The target is a hemerythrin-like domain-containing protein from Betaproteobacteria.

Target sequence: MAVRVHWDNNYDTGVEVVDARHRQIVAHCNALADCIDHPEGGAAGDRQFDETLAVLMALARESFSIKEVLLAEGGSHEVDDLRFEGEEFDFLASEIMTTENFERIELQSFLALWWRGHLVGAANKFRSLGRQRSVVSDRQ

Starting antibody Fv, with heavy (HC) and light (LC) chains each numbered sequentially: VH: EVKLVESGGGLVKPGGSLKLSCTASGITFSKVLMSWVRQIPEKRLEWVASIDNKGNIYYPDSVKGRFTISRDNVRNILYLQMSSLRSEDTALYYCARPPFIRYWGQGTLVTVSS VL: DIVMTQAAFSNPVTLGTSASISCRSTKSLLYSNGLNYLYWYLQKPGQSPQLLIYQGVLRASGVPDRFSSSGSGTDFTLRISRVEAEDVGVYYCAQMRMGTATFGGGTKLEIK

Predicted complex (target, then binder):
Amino acid sequence: MAVRVHWDNNYDTGVEVVDARHRQIVAHCNALADCIDHPEGGAAGDRQFDETLAVLMALARESFSIKEVLLAEGGSHEVDDLRFEGEEFDFLASEIMTTENFERIELQSFLALWWRGHLVGAANKFRSLGRQRSVVSDRQ
Amino acid sequence: EVKLVESGGGLVKPGGSLKLSCTASGITFSKVLMSWVRQIPEKRLEWVASIDNKGNIYYPDSVKGRFTISRDNVRNILYLQMSSLRSEDTALYYCARPPFIRYWGQGTLVTVSS
Amino acid sequence: DIVMTQAAFSNPVTLGTSASISCRSTKSLLYSNGLNYLYWYLQKPGQSPQLLIYQGVLRASGVPDRFSSSGSGTDFTLRISRVEAEDVGVYYCAQMRMGTATFGGGTKLEIK
Repeated sequence: MAVRVHWDNNYDTGVEVVDARHRQIVAHCNALADCIDHPEGGAAGDRQFDETLAVLMALARESFSIKEVLLAEGGSHEVDDLRFEGEEFDFLASEIMTTENFERIELQSFLALWWRGHLVGAANKFRSLGRQRSVVSDRQ
Repeated sequence: EVKLVESGGGLVKPGGSLKLSCTASGITFSKVLMSWVRQIPEKRLEWVASIDNKGNIYYPDSVKGRFTISRDNVRNILYLQMSSLRSEDTALYYCARPPFIRYWGQGTLVTVSS
Repeated sequence: DIVMTQAAFSNPVTLGTSASISCRSTKSLLYSNGLNYLYWYLQKPGQSPQLLIYQGVLRASGVPDRFSSSGSGTDFTLRISRVEAEDVGVYYCAQMRMGTATFGGGTKLEIK
């Protein structure tokens, strides 16, 4: 069964560019679920899924790039954890995008679960950094 | 349809060498990670080697230095070169295809005995 | 490194009842993305292993919904409701990440 991600306040990082990309990623996870639950037949259906997946992968790469820069420039102790998550996603994306052997439901469910878990962790990292920077700014 | 067929197993003496092959079809072989997993009779499964599409290679300590995984992306063949074989290497050797080691061949038996 | 531990046998079960198979890891399989990198396999007599559960909770295609996995961190349970004769075999848990893997010793499920 396809997995849908409903936006939760726990996903909010407080950094608009990060949150905007995360909302787009969630929307594409749900668009993949729509492709599974309401399939169009034949080649049109195949193309719609593949196009949605390609956009999701591009959004993911952009999201990791932005988050890594922001955490590193902010001095976060958690930047190495984010880098490891990005490397793992790149590994999985390489396998996903280069094989046709995944069942579409298996792929969609994995991606939705993976991002849902990642969003919580990322939000925690960025809220922690934002509190740190706010305290420093108040000190002048 | 994904099909993985192992070959090259047999009887070998301790200290000897053996080269296993796995022919893959139904996949874009050059673009996927491939693995070898062995099953000691009536015992657990043990992963023994992986090679990804970028040429990165992974081994557990139990075989590192003795086993070499390689691939021929033109012929779609995965190899396992085994040397300095020991009795504990006796097992059924599976070729396995990620992700999540989902597709398995039928296995080829390696027996290391005096 | 990581050791995956299973009991060698489950209690024999009556057809149509439930079975549970436990798996324990020496290190947490719960990673920073909130996912457990845990997998379940069934090896039926005379066959290669087949994937049942991946990424902690997801059923592989073709696996009936009477198979489910629960747990997090170091302790995991595969539950089989309404056990059928075709469920006989050895169940393996595994941890897998980034091209590496570790399997448990397997738990044999038997029908009374």

All structures and binding effects here are computed predictions, not measurements.

Do HC R102K and LC R97D together push the predicted affinity up or down?

Result: Down, by a lot. In the starting design, our first template, HC Arg102 in CDR-H3 forms a salt bridge with target Glu106. LC Arg97 in CDR-L3 forms another with target Glu88 and leans on Phe84. The mutant cannot be placed reliably. Lysine keeps the positive charge while aspartate reverses it, so repulsion from Glu88 is a plausible cause, though neither replacement is tested alone.

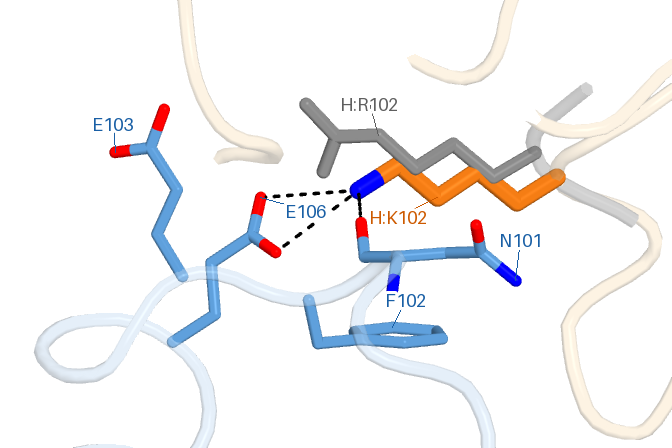
HC R102K near target Asn101, Phe102, Glu103 and Glu106, with the old side chain gray, the new one orange and target residues blue. Dashes in these pictures mark polar contacts in a single prediction; some don't hold up in repeat predictions, and the text doesn't count them.

Is the pair HC N53T and LC L58F expected to enhance or reduce affinity?

Result: Expected to reduce it. HC Asn53 in CDR-H2 only grazes target Ser94, whereas LC Leu58 in CDR-L2 nestles against target Ser109, Phe110 and Leu113. The mutant's binding position is uncertain. A rigid ring may be too bulky for the leucine's site, but the threonine could also contribute.

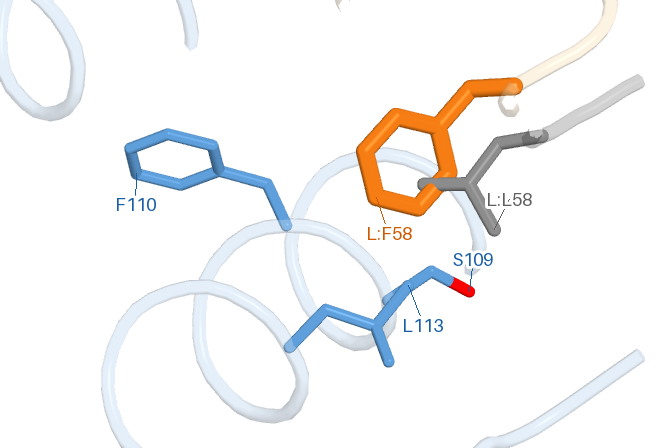
LC L58F with target Ser109, Phe110 and Leu113.

Should the mutant with HC F100N and HC R102K be considered a predicted downgrade from the template?

Result: Yes, a large one. HC Phe100 in CDR-H3 rests against target Phe102 and Phe110, an aromatic surface that a small polar asparagine would cover poorly. Lysine may also pair less well with target Glu106 than arginine does. No dependable complex emerges, and the two effects cannot be separated.

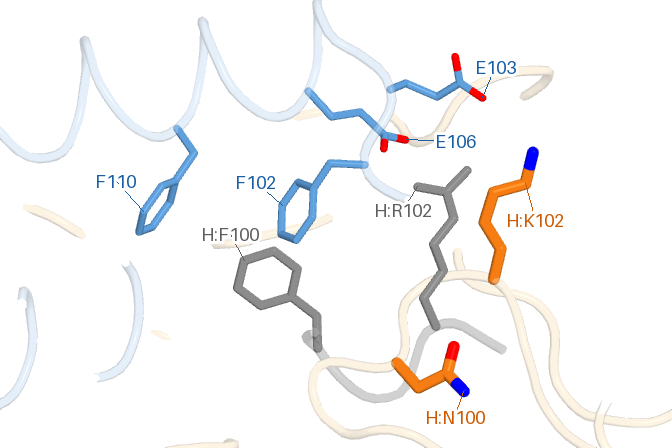
HC R102K and F100N laid onto the template's pose, with target Phe102, Glu103, Glu106 and Phe110.

In modelled binding, is the mutant with HC V32L and LC L35I an improvement or a regression?

Result: A regression. HC Val32 in CDR-H1 brushes target Glu95, and LC Leu35 in CDR-L1 lies against target Leu113 and Trp114. Both replacements stay hydrophobic, yet the model no longer settles on a pose. The extra length at HC 32 or the shifted branch at LC 35 may spoil the fit.

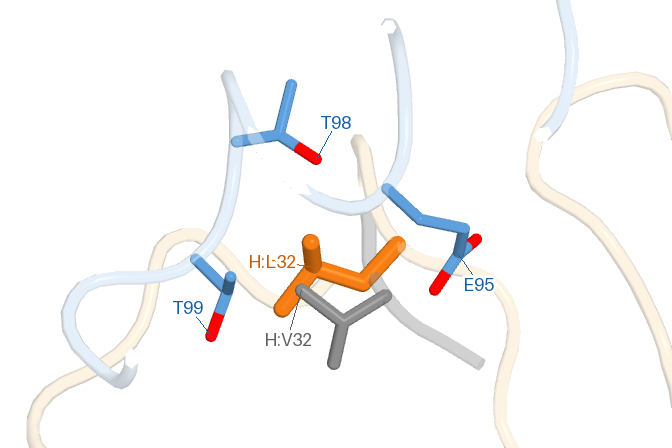
HC V32L with target Glu95, Thr98 and Thr99.

Which way would you say HC L33V moves the predicted affinity?

Result: Neither way, it seems. HC Leu33 in CDR-H1 touches target Phe91 and makes a backbone hydrogen bond to Glu95. The shorter valine only sits against Glu95, and LC Leu58 also loses touch with target Phe110. These contacts do not explain the tie, and the template keeps leucine.

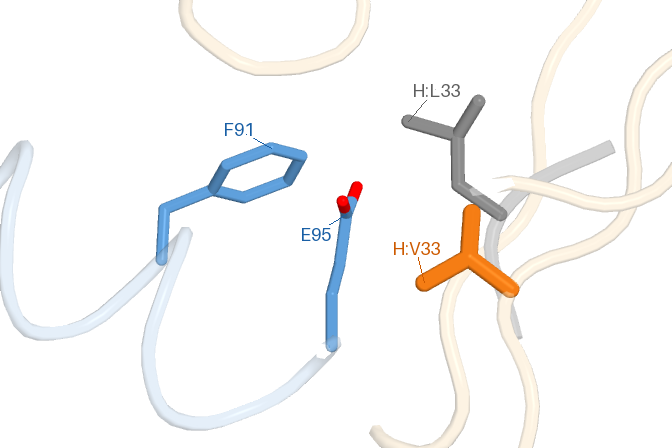
HC L33V with target Phe91 and Glu95.

Is HC R97W expected to be affinity-enhancing or affinity-reducing?

Result: Expected to be enhancing, and it joins the template. HC Arg97 in CDR-H3 lies against Asn101 in a target loop, with no salt bridge to lose. Tryptophan instead hydrogen-bonds to target Glu95. Its indole offers both an NH donor and a broad flat face, either of which may suit this spot.

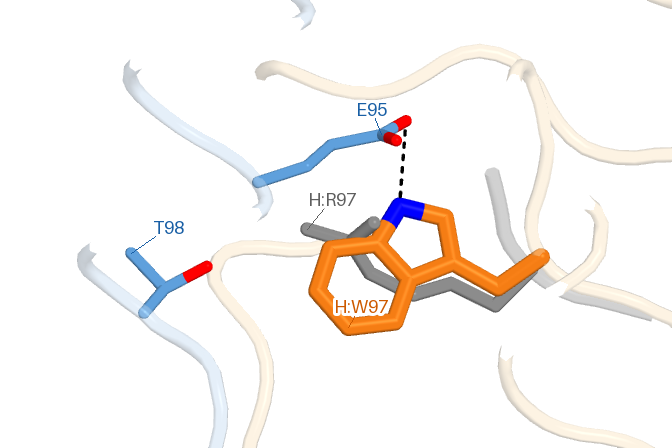
HC R97W with target Glu95 and Thr98, the old binder laid onto the new pose.

Does the model make LC R97L a downgrade from the template?

Result: Yes, a severe one, with no trustworthy pose. Leucine could in principle still cover target Phe84, but it cannot replace the salt bridge from LC Arg97 to target Glu88. Together with the earlier aspartate mutant, this suggests that the position needs a positive charge.

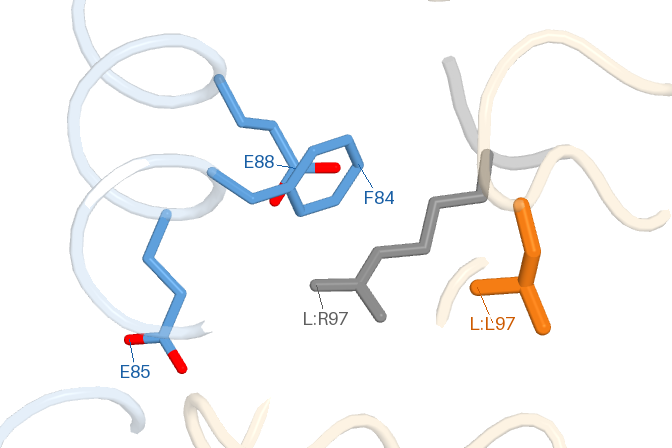
LC R97L laid onto the template's pose, with target Phe84, Glu85 and Glu88.

For predicted binding, is LC M98Y an improvement or a regression?

Result: A regression. LC Met98 in CDR-L3 stretches across target Phe84, Glu88 and Phe91. Tyrosine retains only Phe91, and LC Leu58 again slips off target Phe110. A flexible side chain probably follows this helical surface better than a stiff ring.

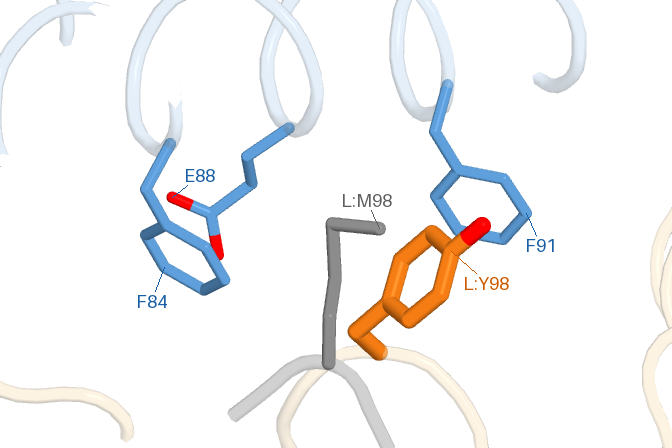
LC M98Y with target Phe84, Glu88 and Phe91.

Do LC L38I and LC S61A together send the computed affinity up or down?

Result: Up, and both are carried forward. LC 38 in CDR-L1 has no consistent target contact as either residue. In CDR-L2, LC Ala61 gives up the serine's side-chain hydrogen bond to target Glu106, but keeps the backbone one and sits against Glu103 and Glu106. The hydroxyl appears dispensable, though the gain cannot be assigned to either replacement.

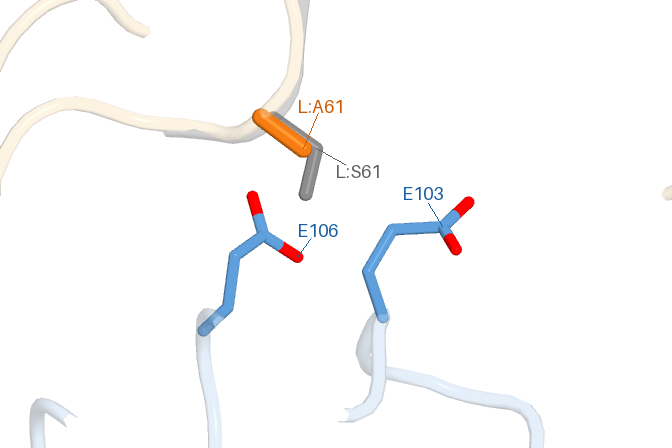
LC S61A with target Glu103 and Glu106, the old binder laid onto the new pose.

Would you expect HC Y103T with LC L58I to enhance or reduce affinity?

Result: A large reduction is expected. HC 103 in CDR-H3 trades ring packing against target Asn101 for a hydrogen bond to it, while LC Ile58 keeps the leucine's partners. Elsewhere, CDR-H3 gains contacts with target Ile96 and Phe102. However, LC Tyr54 and Gln55 both leave target Phe110, and Tyr54 loses its hydrogen bond to the Glu106 backbone. The binder seems to shift at the light chain's expense, through either replacement or both.

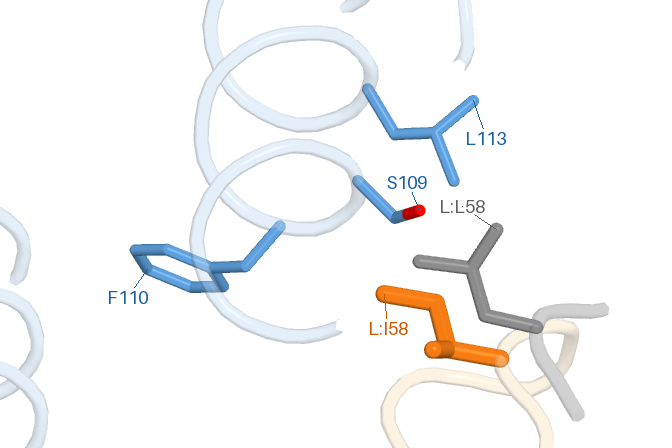
LC L58I with target Ser109, Phe110 and Leu113.

Is the mutant with LC N33L and LC Y54R a predicted downgrade?

Result: Yes, a steep one, and its placement is unclear. In the template, LC Asn33 in CDR-L1 shares a backbone-to-backbone hydrogen bond with target His118. The framework residue LC Tyr54 covers target Glu106 and Phe110 and bonds to the Glu106 backbone. Arginine might look attractive beside a glutamate, but it probably cannot reproduce the ring's fit. The leucine may cost something too.

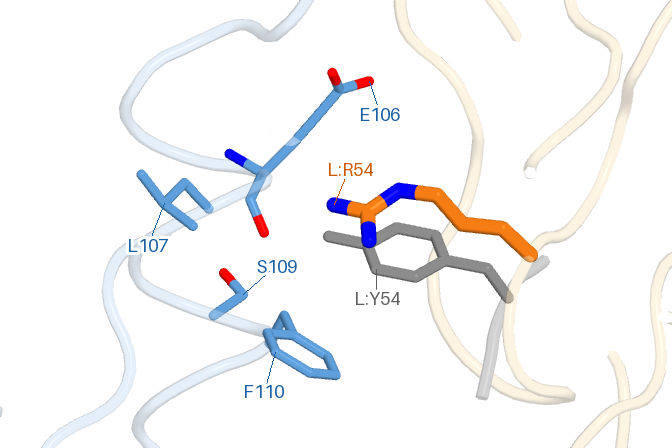
LC Y54R with target Glu106, Leu107, Ser109 and Phe110.

In terms of modelled binding, do HC W97F and HC F100V make an improvement or a regression?

Result: A major regression. In the current template HC Trp97 rests on target Asn101, so its earlier bond to Glu95 is not a constant feature. Phenylalanine keeps the Asn101 contact. HC Val100, however, loses target Phe102 and Phe110 and finds no stable partner. That makes the shortened side chain the likelier cause, although it is not isolated.

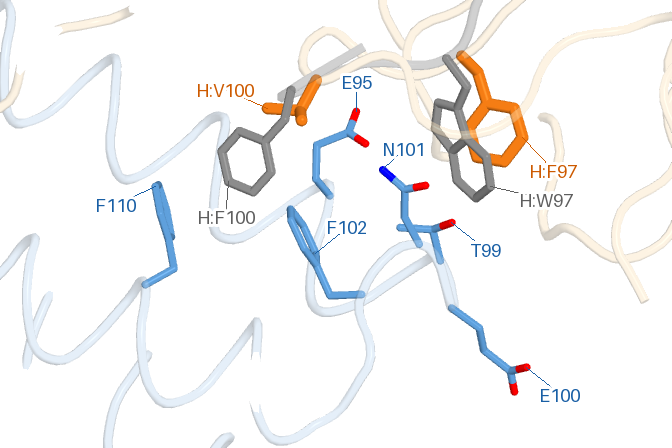
HC W97F and F100V with target Glu95, Thr99, Glu100, Asn101, Phe102 and Phe110.

Does LC L58N push the predicted affinity up or down?

Result: Far down, leaving no convincing complex. Asparagine is close to leucine in size, but would bring a polar amide to the patch formed by target Ser109, Phe110 and Leu113. The site seems to need a hydrophobic side chain. The phenylalanine and isoleucine mutants hint that shape matters too, though each carries a second replacement.

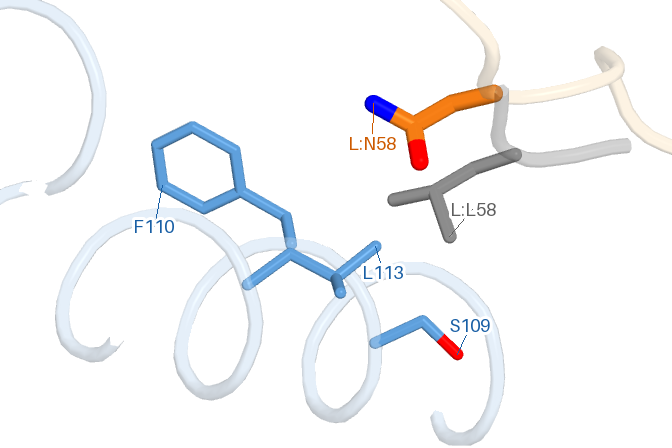
LC L58N with target Ser109, Phe110 and Leu113.

Is LC A61N expected to raise or lower affinity?

Result: Expected to do neither, so alanine stays. LC Asn61 keeps the same contacts with target Glu103 and Glu106, including the backbone hydrogen bond, and HC Pro98 newly touches target Glu95. Serine, alanine and asparagine all preserve that bond, which suggests the main chain does much of the work here.

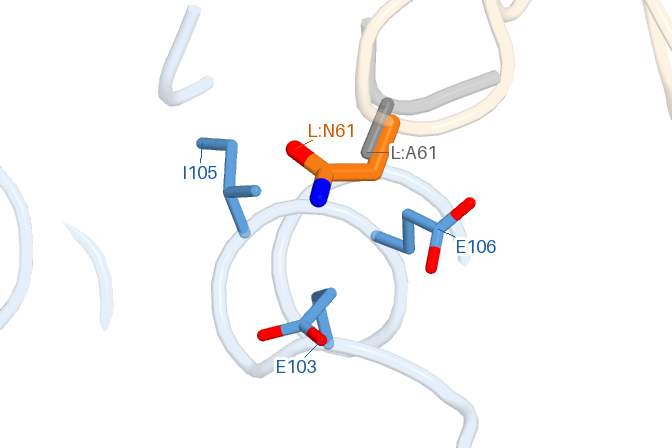
LC A61N with target Glu103, Ile105 and Glu106.

Should HC V32T with LC Y54K count as a predicted downgrade from the template?

Result: Yes, a large one, without a well-defined pose. HC Val32 now lies against target Glu95, and threonine is similar in shape but more polar. Lysine removes the LC Tyr54 ring from target Glu106 and Phe110. As with arginine, positive charge seems a poor substitute for tyrosine, though neither is tested alone.

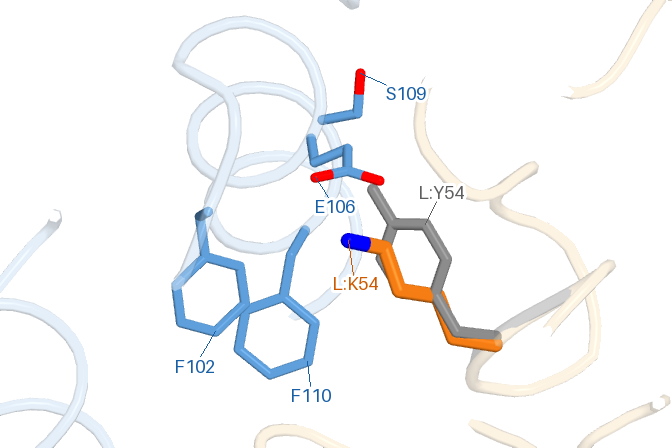
LC Y54K laid onto the template's pose, with target Phe102, Glu106, Ser109 and Phe110.

For computed binding, is LC G34Y an improvement or a regression?

Result: An improvement, and it enters the template. LC Gly34 in CDR-L1 hardly reaches target Gly117. Tyrosine spreads over target Gly117, Val120 and Gly121 and hydrogen-bonds to Asn124. The target's glycines probably leave room for a ring to lie close to the helix, outweighing the lost hydrogen bond between LC Ser32 and target Asp81.

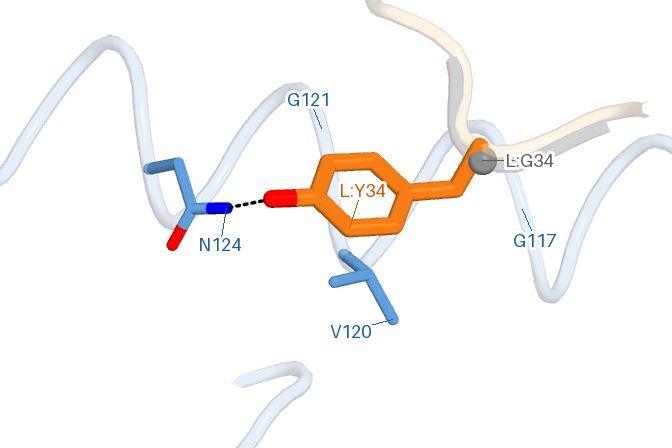
LC G34Y with target Gly117, Val120, Gly121 and Asn124.

Does LC Y34W move the predicted affinity up or down?

Result: Neither direction, it seems, so tyrosine stays. Tryptophan still covers target Gly117 and Val120 but loses Gly121 and the bond to Asn124, while HC Thr28 gains contact with target Thr98. The tie suggests that aromatic coverage matters more than the hydroxyl.

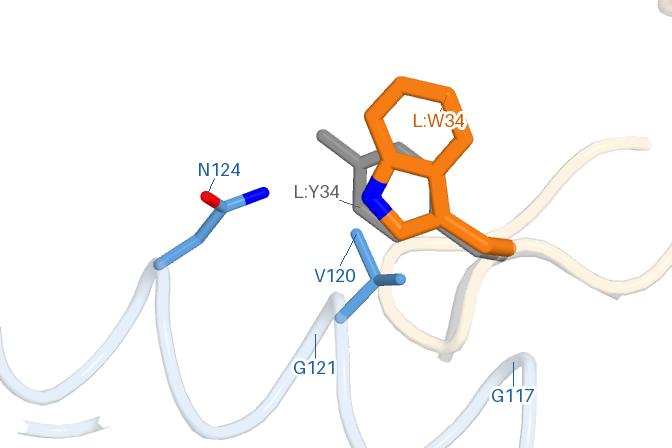
LC Y34W with target Gly117, Val120, Gly121 and Asn124.

The best design carries HC R97W and LC G34Y, L38I and S61A. It has a confidently modelled interface and is predicted to bind far better than the starting design.

Final sequence: VH: EVKLVESGGGLVKPGGSLKLSCTASGITFSKVLMSWVRQIPEKRLEWVASIDNKGNIYYPDSVKGRFTISRDNVRNILYLQMSSLRSEDTALYYCAWPPFIRYWGQGTLVTVSS VL: DIVMTQAAFSNPVTLGTSASISCRSTKSLLYSNYLNYIYWYLQKPGQSPQLLIYQGVLRAAGVPDRFSSSGSGTDFTLRISRVEAEDVGVYYCAQMRMGTATFGGGTKLEIK

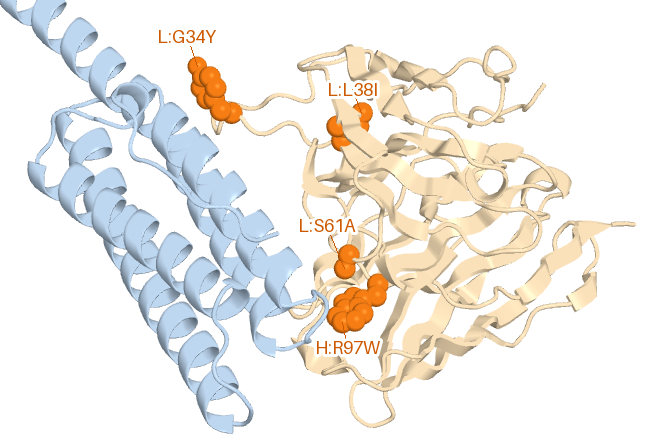
The final complex, with the target pale blue, the binder pale orange and side chains that differ from the start as orange spheres.

For this target, the predictions favor close hydrophobic coverage of Phe102, Phe110, Leu113 and Trp114, supplied by HC Phe100 and LC Tyr54, Leu58 and Leu35. They also favor arginines facing the target's glutamates, with LC Arg97 at Glu88 and, less certainly, HC Arg102 at Glu106. Flexible LC Met98 suits the surface near target Phe91. Large aromatics help at HC 97, beside target Thr99 and Asn101, and at LC 34, over target Gly117 and Val120. HC 33 and LC 61 tolerate some variation.

The clearest things to avoid are removing the charge at LC 97, making LC 58 polar and putting tyrosine at LC 98. Paired replacements also argue against shrinking HC Phe100 or trading LC Tyr54 for a positive charge, even with a target glutamate nearby.